# Fitting a nanobody to a Mangrovimonas sorting domain

How do you cover greasy side chains without stranding the charges beside them? That is the problem posed by this site on a T9SS type A sorting domain-containing protein from Mangrovimonas sp. Its strands display aromatic and aliphatic groups, while the adjoining loops carry charges that need either water or a polar partner.

The target sequence, possibly one domain of the protein: MKIKCYYQNQELTVSSQNTITAIHIYDLNGKVFYAIEPKKNNLTISLIDFNMASSVYIVKVQTQQGNFYKKFFVDKRFN

The starting binder, a 113-residue nanobody: DVQLQASGGGSVQAGGSLRLSCVASQNLSRFAAMGWYRQVPGSQRERVALITLADIIYAGSVEGRFTISRDNAKNSIYLQMNNLKPEDSAVYYCRAIDIDSYWGQGTQVTVSS

In silico complex, binder last:
Amino acid sequence: MKIKCYYQNQELTVSSQNTITAIHIYDLNGKVFYAIEPKKNNLTISLIDFNMASSVYIVKVQTQQGNFYKKFFVDKRFN
Amino acid sequence: DVQLQASGGGSVQAGGSLRLSCVASQNLSRFAAMGWYRQVPGSQRERVALITLADIIYAGSVEGRFTISRDNAKNSIYLQMNNLKPEDSAVYYCRAIDIDSYWGQGTQVTVSS
Repeated sequence: MKIKCYYQNQELTVSSQNTITAIHIYDLNGKVFYAIEPKKNNLTISLIDFNMASSVYIVKVQTQQGNFYKKFFVDKRFN
Repeated sequence: DVQLQASGGGSVQAGGSLRLSCVASQNLSRFAAMGWYRQVPGSQRERVALITLADIIYAGSVEGRFTISRDNAKNSIYLQMNNLKPEDSAVYYCRAIDIDSYWGQGTQVTVSS
């Protein structure tokens, strides 16, 4: 399972060989800020409209072949 | 296909109230966020109120005067606008957010002094 995931310019970009069935974004305490059920292999999520403190967050990418987790840092100076 | 139908705009004197409504063609649970934005001519749309999974976000200029709410059974969100000021005059748009942004047609709010 090969997934590319990176955060840049207030956007989270996800690319997967397998179809992405769900994406969740949450903080280290488990508070969910974003959840969608796309049916895409590639997508870009804008976080510019969301009130997210400067902190580490986790993205969970679900596919039929398994789940992928990545930590990323949000800098609220751009919100 | 997502369609949003906004209504409830109109004219009111300063200090008055209006309630905006927005009906979605889809179950609201599919969206990451829903809310209200407004635009005056020559400016970009600005966020007025947004319901997310984490919180409800208000523009500082409307906090305490506007209340956003949601009725999942009616696939609707609302904006109760109290103590309206002339500077609140704008075209108001409802918005739903998943990977894409979906916008309703604007509804004009005009507040006369």

All structures and binding outcomes here are computed, not measured. Numbering runs sequentially along each chain rather than by an antibody scheme.

In the starting model, the binder's CDR1 and CDR2 meet the target's Val32 to Ala35 stretch and Phe50. CDR3 reaches the target's Ile36, Pro38 and Leu43, and joins the framework in engaging its Asp49. Each trial makes replacements in the best design so far, called the reference.

## Trial 1: A33S/I57P

A33S/I57P is predicted to render the binder far less potent. In the reference, binder Ala33 and Ile57 both rest against the target's Phe50, with Ile57 also meeting Asn51. The variant has no reliable pose. Serine adds polarity beside an aromatic ring and proline constrains the CDR2 backbone, so either could be responsible.

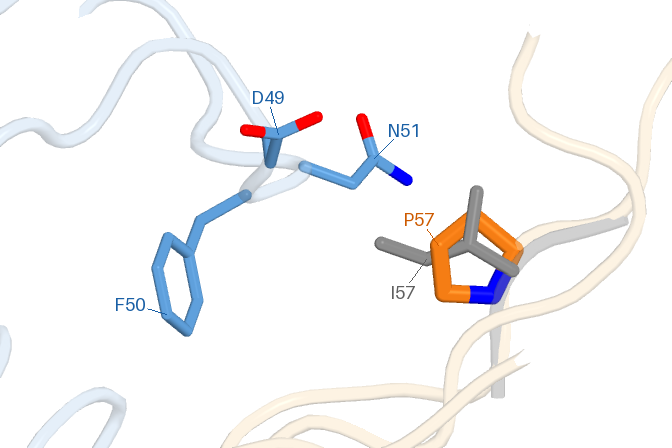
I57P near target Asp49, Phe50 and Asn51, with the variant laid onto the earlier pose (old side chain gray, new orange, target residues blue). Here and below, any dashes link polar atoms that lie close in one sampled model; the discussion ignores those that don't recur across predictions.

## Trial 2: A32V/A54L

Judged against the reference, A32V/A54L confers greatly diminished predicted binding. The binder's Ala32 and Ala54 lie against target Tyr34 and Phe33, respectively. With both enlarged, the model cannot place the binder confidently. Extra hydrophobic bulk helps only where there is room, and one or both spots may have none.

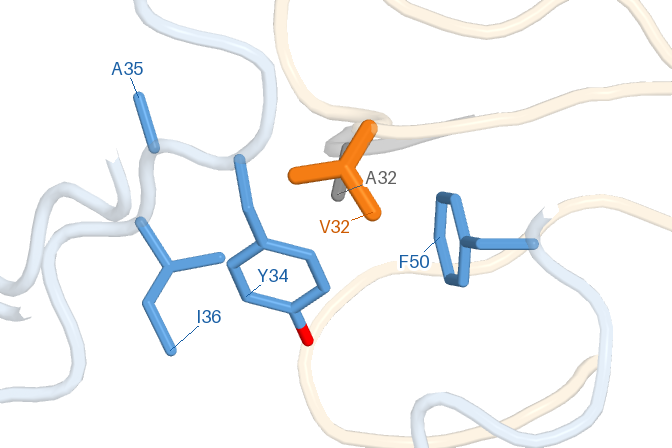
A32V beside target Tyr34, Ala35, Ile36 and Phe50.

## Trial 3: A33I/R95K

For A33I/R95K, the computed call is much worse. Binder Ala33 touches the target's Phe50, and Arg95 forms a salt bridge with its Asp49. No dependable complex emerges. Lysine keeps the positive charge while isoleucine adds considerable bulk, which makes crowding a plausible but untested explanation.

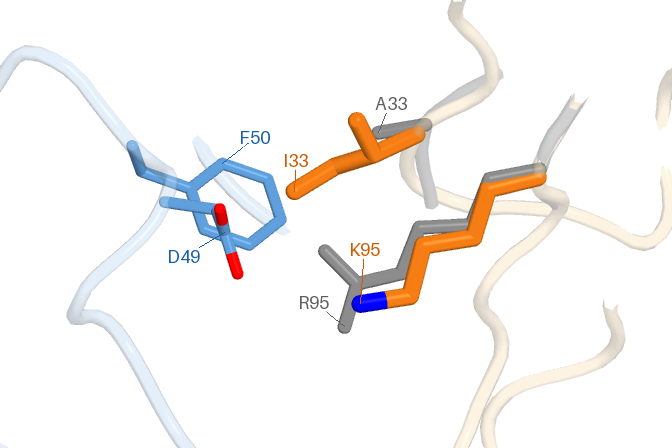
A33I/R95K near target Asp49 and Phe50, with the variant laid onto the earlier pose.

## Trial 4: A32F/D55E

Given A32F/D55E, the variant is expected to fall far short of the reference. Phenylalanine puts a whole ring where binder Ala32 sets a methyl against target Tyr34. Binder Asp55 only grazes target Asn51, so it has little contact to lose. The pose becomes uncertain, perhaps because the ring does not fit.

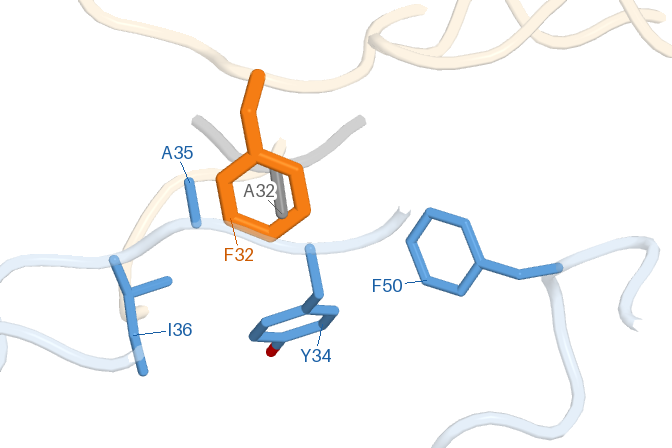
A32F beside target Tyr34, Ala35, Ile36 and Phe50.

## Trial 5: L53P/D55E

Under L53P/D55E, predicted binding is better. In CDR2, Leu53 lies across the target's Val32, Tyr34 and Ala35, whereas Pro53 settles against Val32 and Phe33. Binder Glu55, a methylene longer than aspartate, now hydrogen-bonds to target Asn51. Either change could supply the gain, and the tolerance of D55E here points to A32F as the problem in trial 4. This variant becomes the reference.

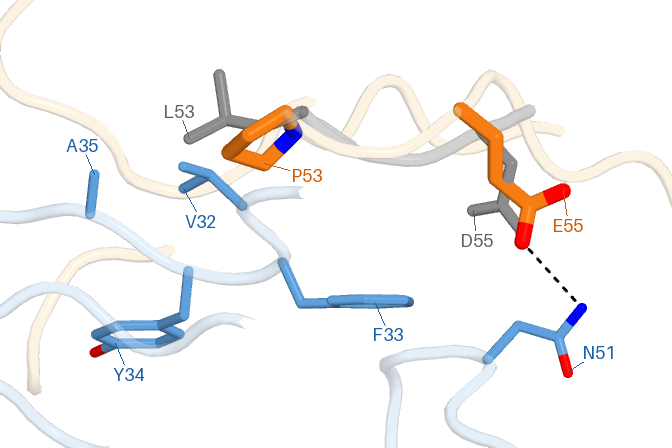
L53P/D55E with target Val32, Phe33, Tyr34, Ala35 and Asn51.

## Trial 6: E55M/D98S

Against the reference, E55M/D98S is predicted to leave a far poorer binder, with no convincing pose. Methionine cannot reproduce binder Glu55's hydrogen bond to target Asn51. Binder Asp98 bonds to target Tyr34 through its backbone, which serine retains, so any harm there may come through loop shape or charge.

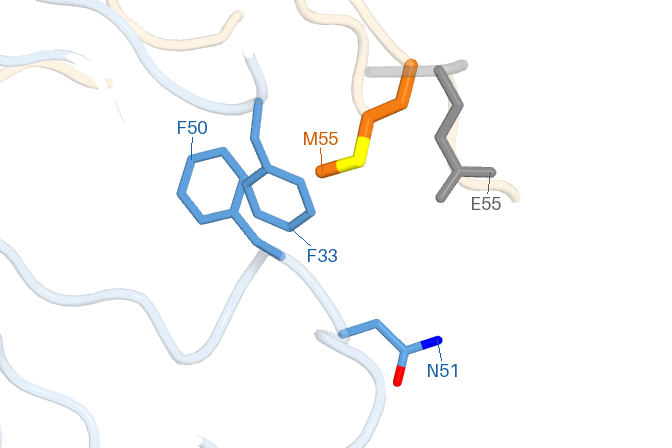
E55M near target Phe33, Phe50 and Asn51.

## Trial 7: P53K/I99W

P53K/I99W renders the binder far more potent in the prediction. Binder Lys53 keeps proline's contacts with target Val32 and Phe33 and adds Tyr34, a reminder that lysine's long hydrocarbon stem can pack against rings. In CDR3, Trp99 covers the target's Ile36, Lys40 and Leu43, as isoleucine does, and also reaches Pro38. A broad indole seems well suited to this largely nonpolar patch.

The gain, which belongs to the pair, comes even though binder Glu55 loses its hydrogen bond to target Asn51. Both replacements enter the reference.

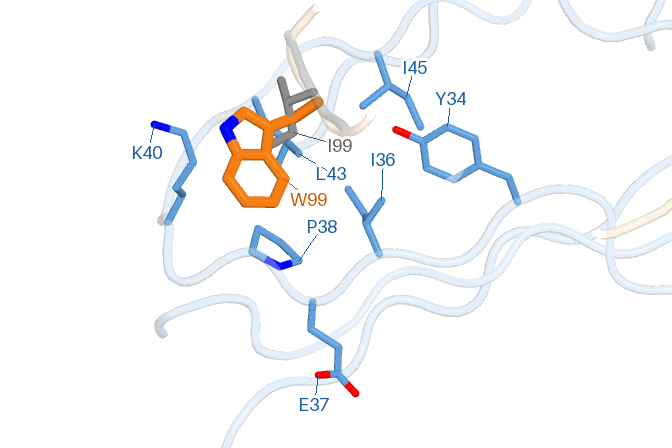
I99W among target Tyr34, Ile36, Pro38, Lys40 and Leu43.

## Trial 8: A32F/E55Y

Compared with the new reference, A32F/E55Y confers sharply diminished predicted binding. Binder Glu55 now merely brushes target Asn51, while Ala32 still sits against Tyr34. As in trial 4, a variant with phenylalanine at 32 cannot be placed reliably. That strengthens the case for crowding, though the tyrosine may contribute.

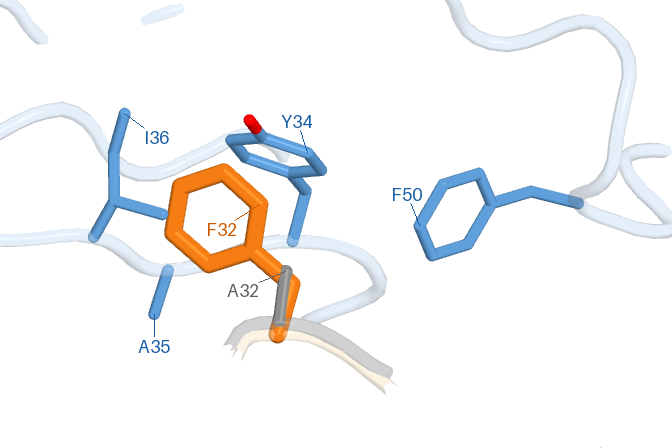
A32F near target Tyr34, Ala35, Ile36 and Phe50, with the variant laid onto the earlier pose.

## Trial 9: I57E/R95N

The predicted verdict on I57E/R95N is far worse. Neutral asparagine cannot replace binder Arg95 in the salt bridge to target Asp49. Glutamate puts a negative charge where binder Ile57 meets target Asn51. No trustworthy pose remains, possibly because both changes make the binder less welcoming to that acidic loop.

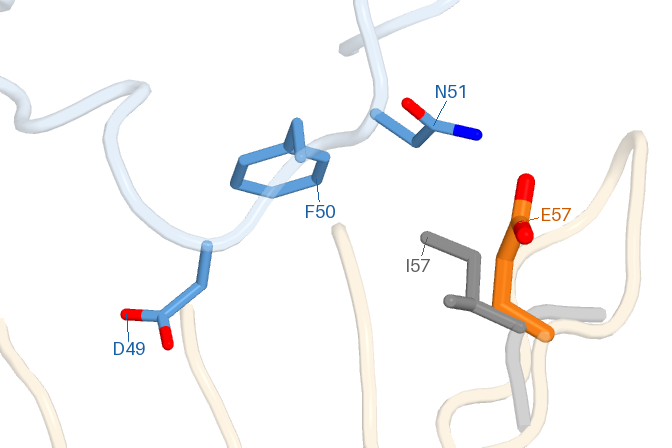
I57E near target Asp49, Phe50 and Asn51, with the variant laid onto the earlier pose.

## Trial 10: K53T/R95W

With K53T/R95W, the variant is expected to trail the reference by a wide margin. Threonine is short and branched where binder Lys53 stretches over target Val32, Phe33 and Tyr34. Tryptophan offers target Asp49 bulk in place of Arg95's charge. The model finds no firm placement, as with the previous loss of that charge.

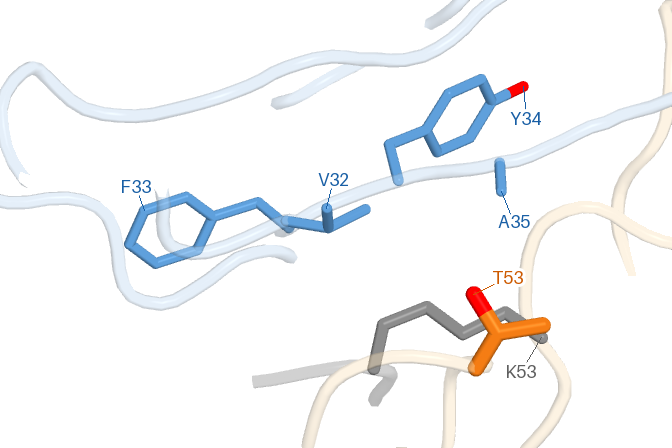
K53T beside target Val32, Phe33, Tyr34 and Ala35.

## Trial 11: L50I/I97A

Under L50I/I97A, computed binding is much worse. Binder Leu50 packs against target Asp49, and Ile97 lightly touches the same residue. These modest changes leave the pose unresolved, which the contacts alone do not explain. Both residues might help shape the aspartate's surroundings.

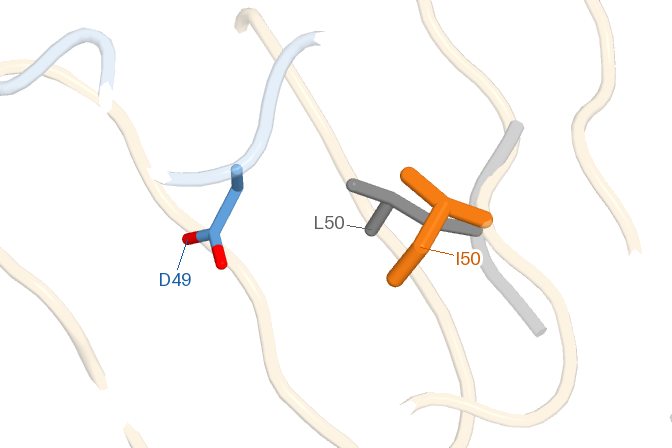
L50I beside target Asp49.

## Trial 12: T52Y/D98I

T52Y/D98I is predicted to leave a much poorer binder than the reference, without a credible pose. Tyrosine may be too large for the spot where binder Thr52 meets target Phe50. Isoleucine could instead disturb the backbone through which binder Asp98 bonds to target Tyr34. The two effects cannot be separated.

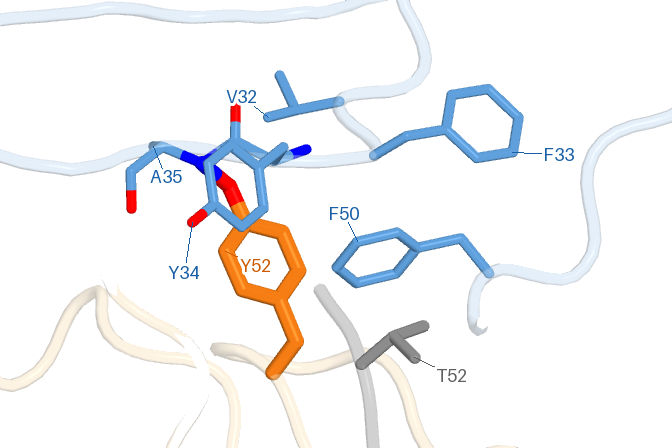
T52Y near target Val32, Phe33, Tyr34, Ala35 and Phe50.

## Trial 13: E55S/I57T

E55S/I57T renders the binder neither more nor less potent, as modelled. Binder Ser55 gives up glutamate's faint contact with target Asn51, while Thr57, branched like isoleucine, still packs there. Elsewhere, binder Ile97 settles against target Asp49 and Tyr37 loses its hydrogen bond to it. This edge of the interface appears forgiving, and the reference stays.

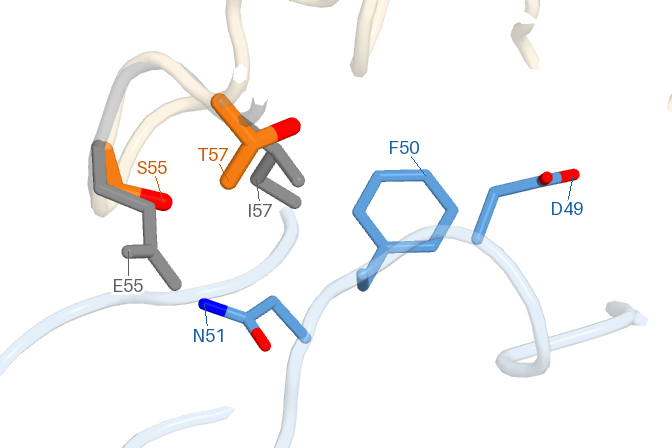
E55S/I57T with target Asp49, Phe50 and Asn51.

## Trial 14: K53L/W99I

Judged against the reference, K53L/W99I confers far weaker predicted binding. Both binder positions return to their starting residues. Leu53 retains target Val32 and Tyr34 but trades Phe33 for Ala35. Ile99 keeps target Ile36, Pro38 and Leu43 but misses Lys40. The pose survives, so the loss plausibly reflects less complete packing at one or both positions.

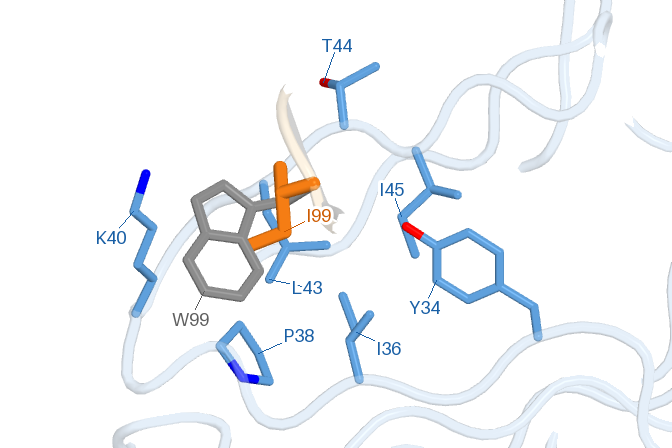
W99I among target Tyr34, Ile36, Pro38, Lys40 and Leu43.

## Trial 15: A54Y/I97W

For A54Y/I97W, the prediction is far worse. Binder Tyr54 contacts target Val32 instead of alanine's partner Phe33, and Lys53 loses Phe33 too. Binder Trp97 presses on target Asp49 and Phe50, going well beyond isoleucine's light touch, while Leu50 shifts from Asp49 to Phe50. Binder Glu55 even gains a salt bridge to target Lys31. The new contacts apparently cannot pay for those they displace.

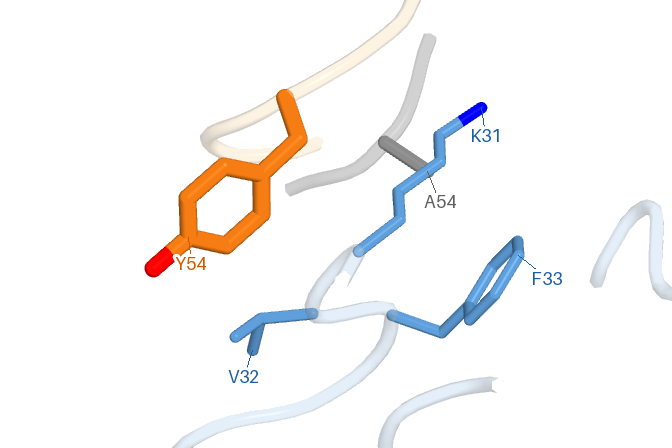
A54Y beside target Lys31, Val32 and Phe33.

## Trial 16: A32S/W99I

Given A32S/W99I, the variant is expected to fall well below the reference. Binder Ser32 preserves alanine's contact with target Tyr34 and adds a hydrogen bond to the backbone of Ala35. Binder Ile99 again misses target Lys40. Two large losses now share W99I, here with Lys53 intact, which suggests that the tryptophan matters, although serine may carry its own cost.

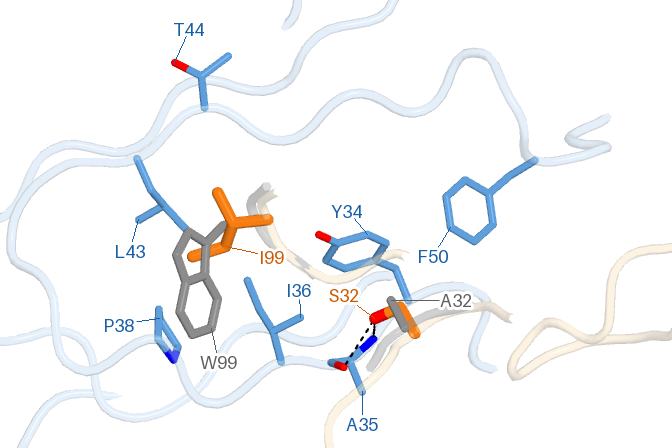
A32S/W99I with target Tyr34, Ala35, Ile36, Pro38, Leu43 and Phe50.

## Trial 17: E55D/I97L

Under E55D/I97L, predicted binding is essentially unaffected. Binder Asp55 skims target Asn51 just as glutamate does. Binder Leu97 exchanges isoleucine's slight contact with target Asp49 for packing against Phe50. These conservative replacements seem to fit without adding anything, so the reference is retained.

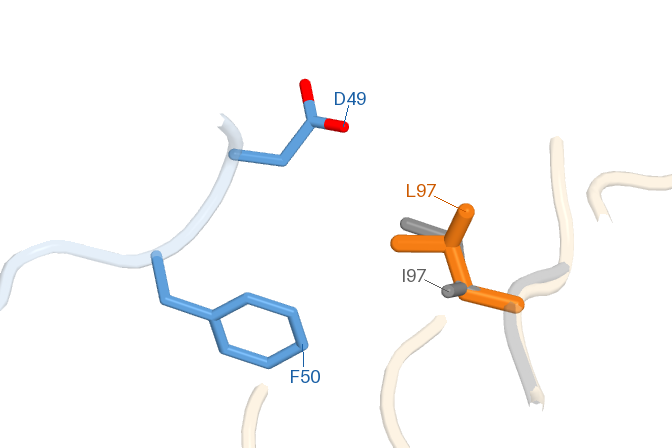
I97L beside target Asp49 and Phe50.

## Trial 18: M34I/R95K

Against the reference, M34I/R95K is predicted to make a better binder. Binder Lys95 preserves arginine's salt bridge to target Asp49, and Ile97 now packs against that aspartate too. Neither methionine nor isoleucine at binder position 34 makes lasting contact with the target, so any contribution is presumably indirect. Lysine's tolerance here casts suspicion on A33I in trial 3. Both replacements are carried forward.

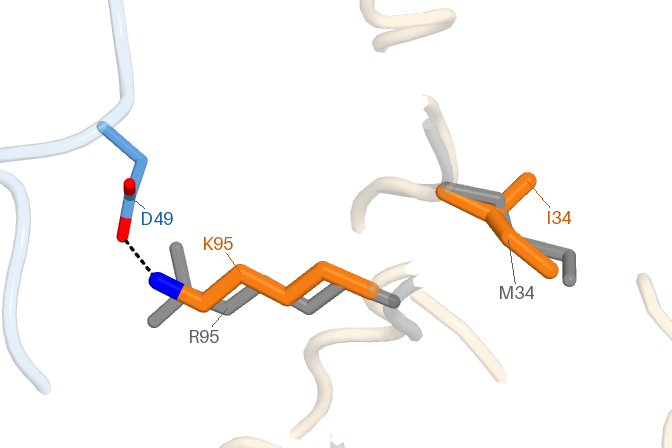
M34I/R95K with target Asp49.

## Trial 19: A32W/K53F

A32W/K53F is predicted to render the binder far less potent, and its placement becomes uncertain. Phenylalanine removes the flexible binder Lys53, which by now spans target Val32 through Ala35. Tryptophan replaces little Ala32 against target Tyr34, where valine and phenylalanine have also accompanied a lost pose.

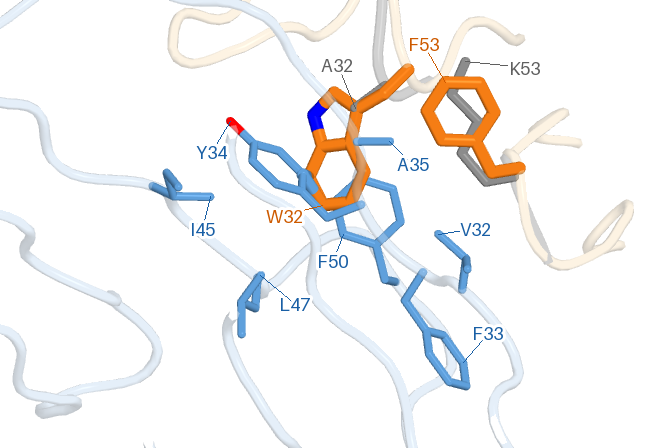
A32W/K53F near target Val32, Phe33, Tyr34, Ala35 and Phe50.

## What this target wants

The best design is the trial 18 variant, which carries M34I/L53K/D55E/R95K/I99W relative to the start. It is predicted to bind far better than the starting nanobody, with a confidently modelled interface.

Its sequence: DVQLQASGGGSVQAGGSLRLSCVASQNLSRFAAIGWYRQVPGSQRERVALITKAEIIYAGSVEGRFTISRDNAKNSIYLQMNNLKPEDSAVYYCKAIDWDSYWGQGTQVTVSS

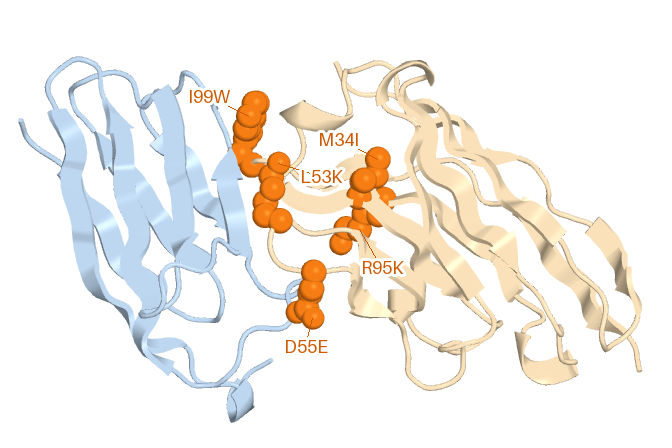
The whole final complex, with the target pale blue, the binder pale orange and side chains that differ from the start as orange spheres.

The predictions favor a broad aromatic at binder position 99, where tryptophan covers target Ile36, Pro38 and Lys40, together with a long, flexible lysine at 53 along target Val32 to Ala35. They also favor a positive charge at 95 facing target Asp49. The binder's Tyr37 and Arg47 hydrogen-bond to that aspartate, while Leu50 and Ile97 pack against it.

Near the target's Phe33, Tyr34 and Phe50, the models prefer small side chains: alanine at binder positions 32, 33 and 54, and threonine at 52. Binder Ala54 and Asp98 also make backbone hydrogen bonds, to target Val32 and Tyr34 respectively. There is some freedom at the edge, with serine or aspartate tolerated at 55 and threonine at 57, and leucine can serve at 97.

Since every trial pairs two replacements, these preferences are inferences. The predictions argue against enlarging the small residues, neutralizing position 95, shrinking Trp99, or assuming that a new hydrogen bond or salt bridge will make up for lost packing.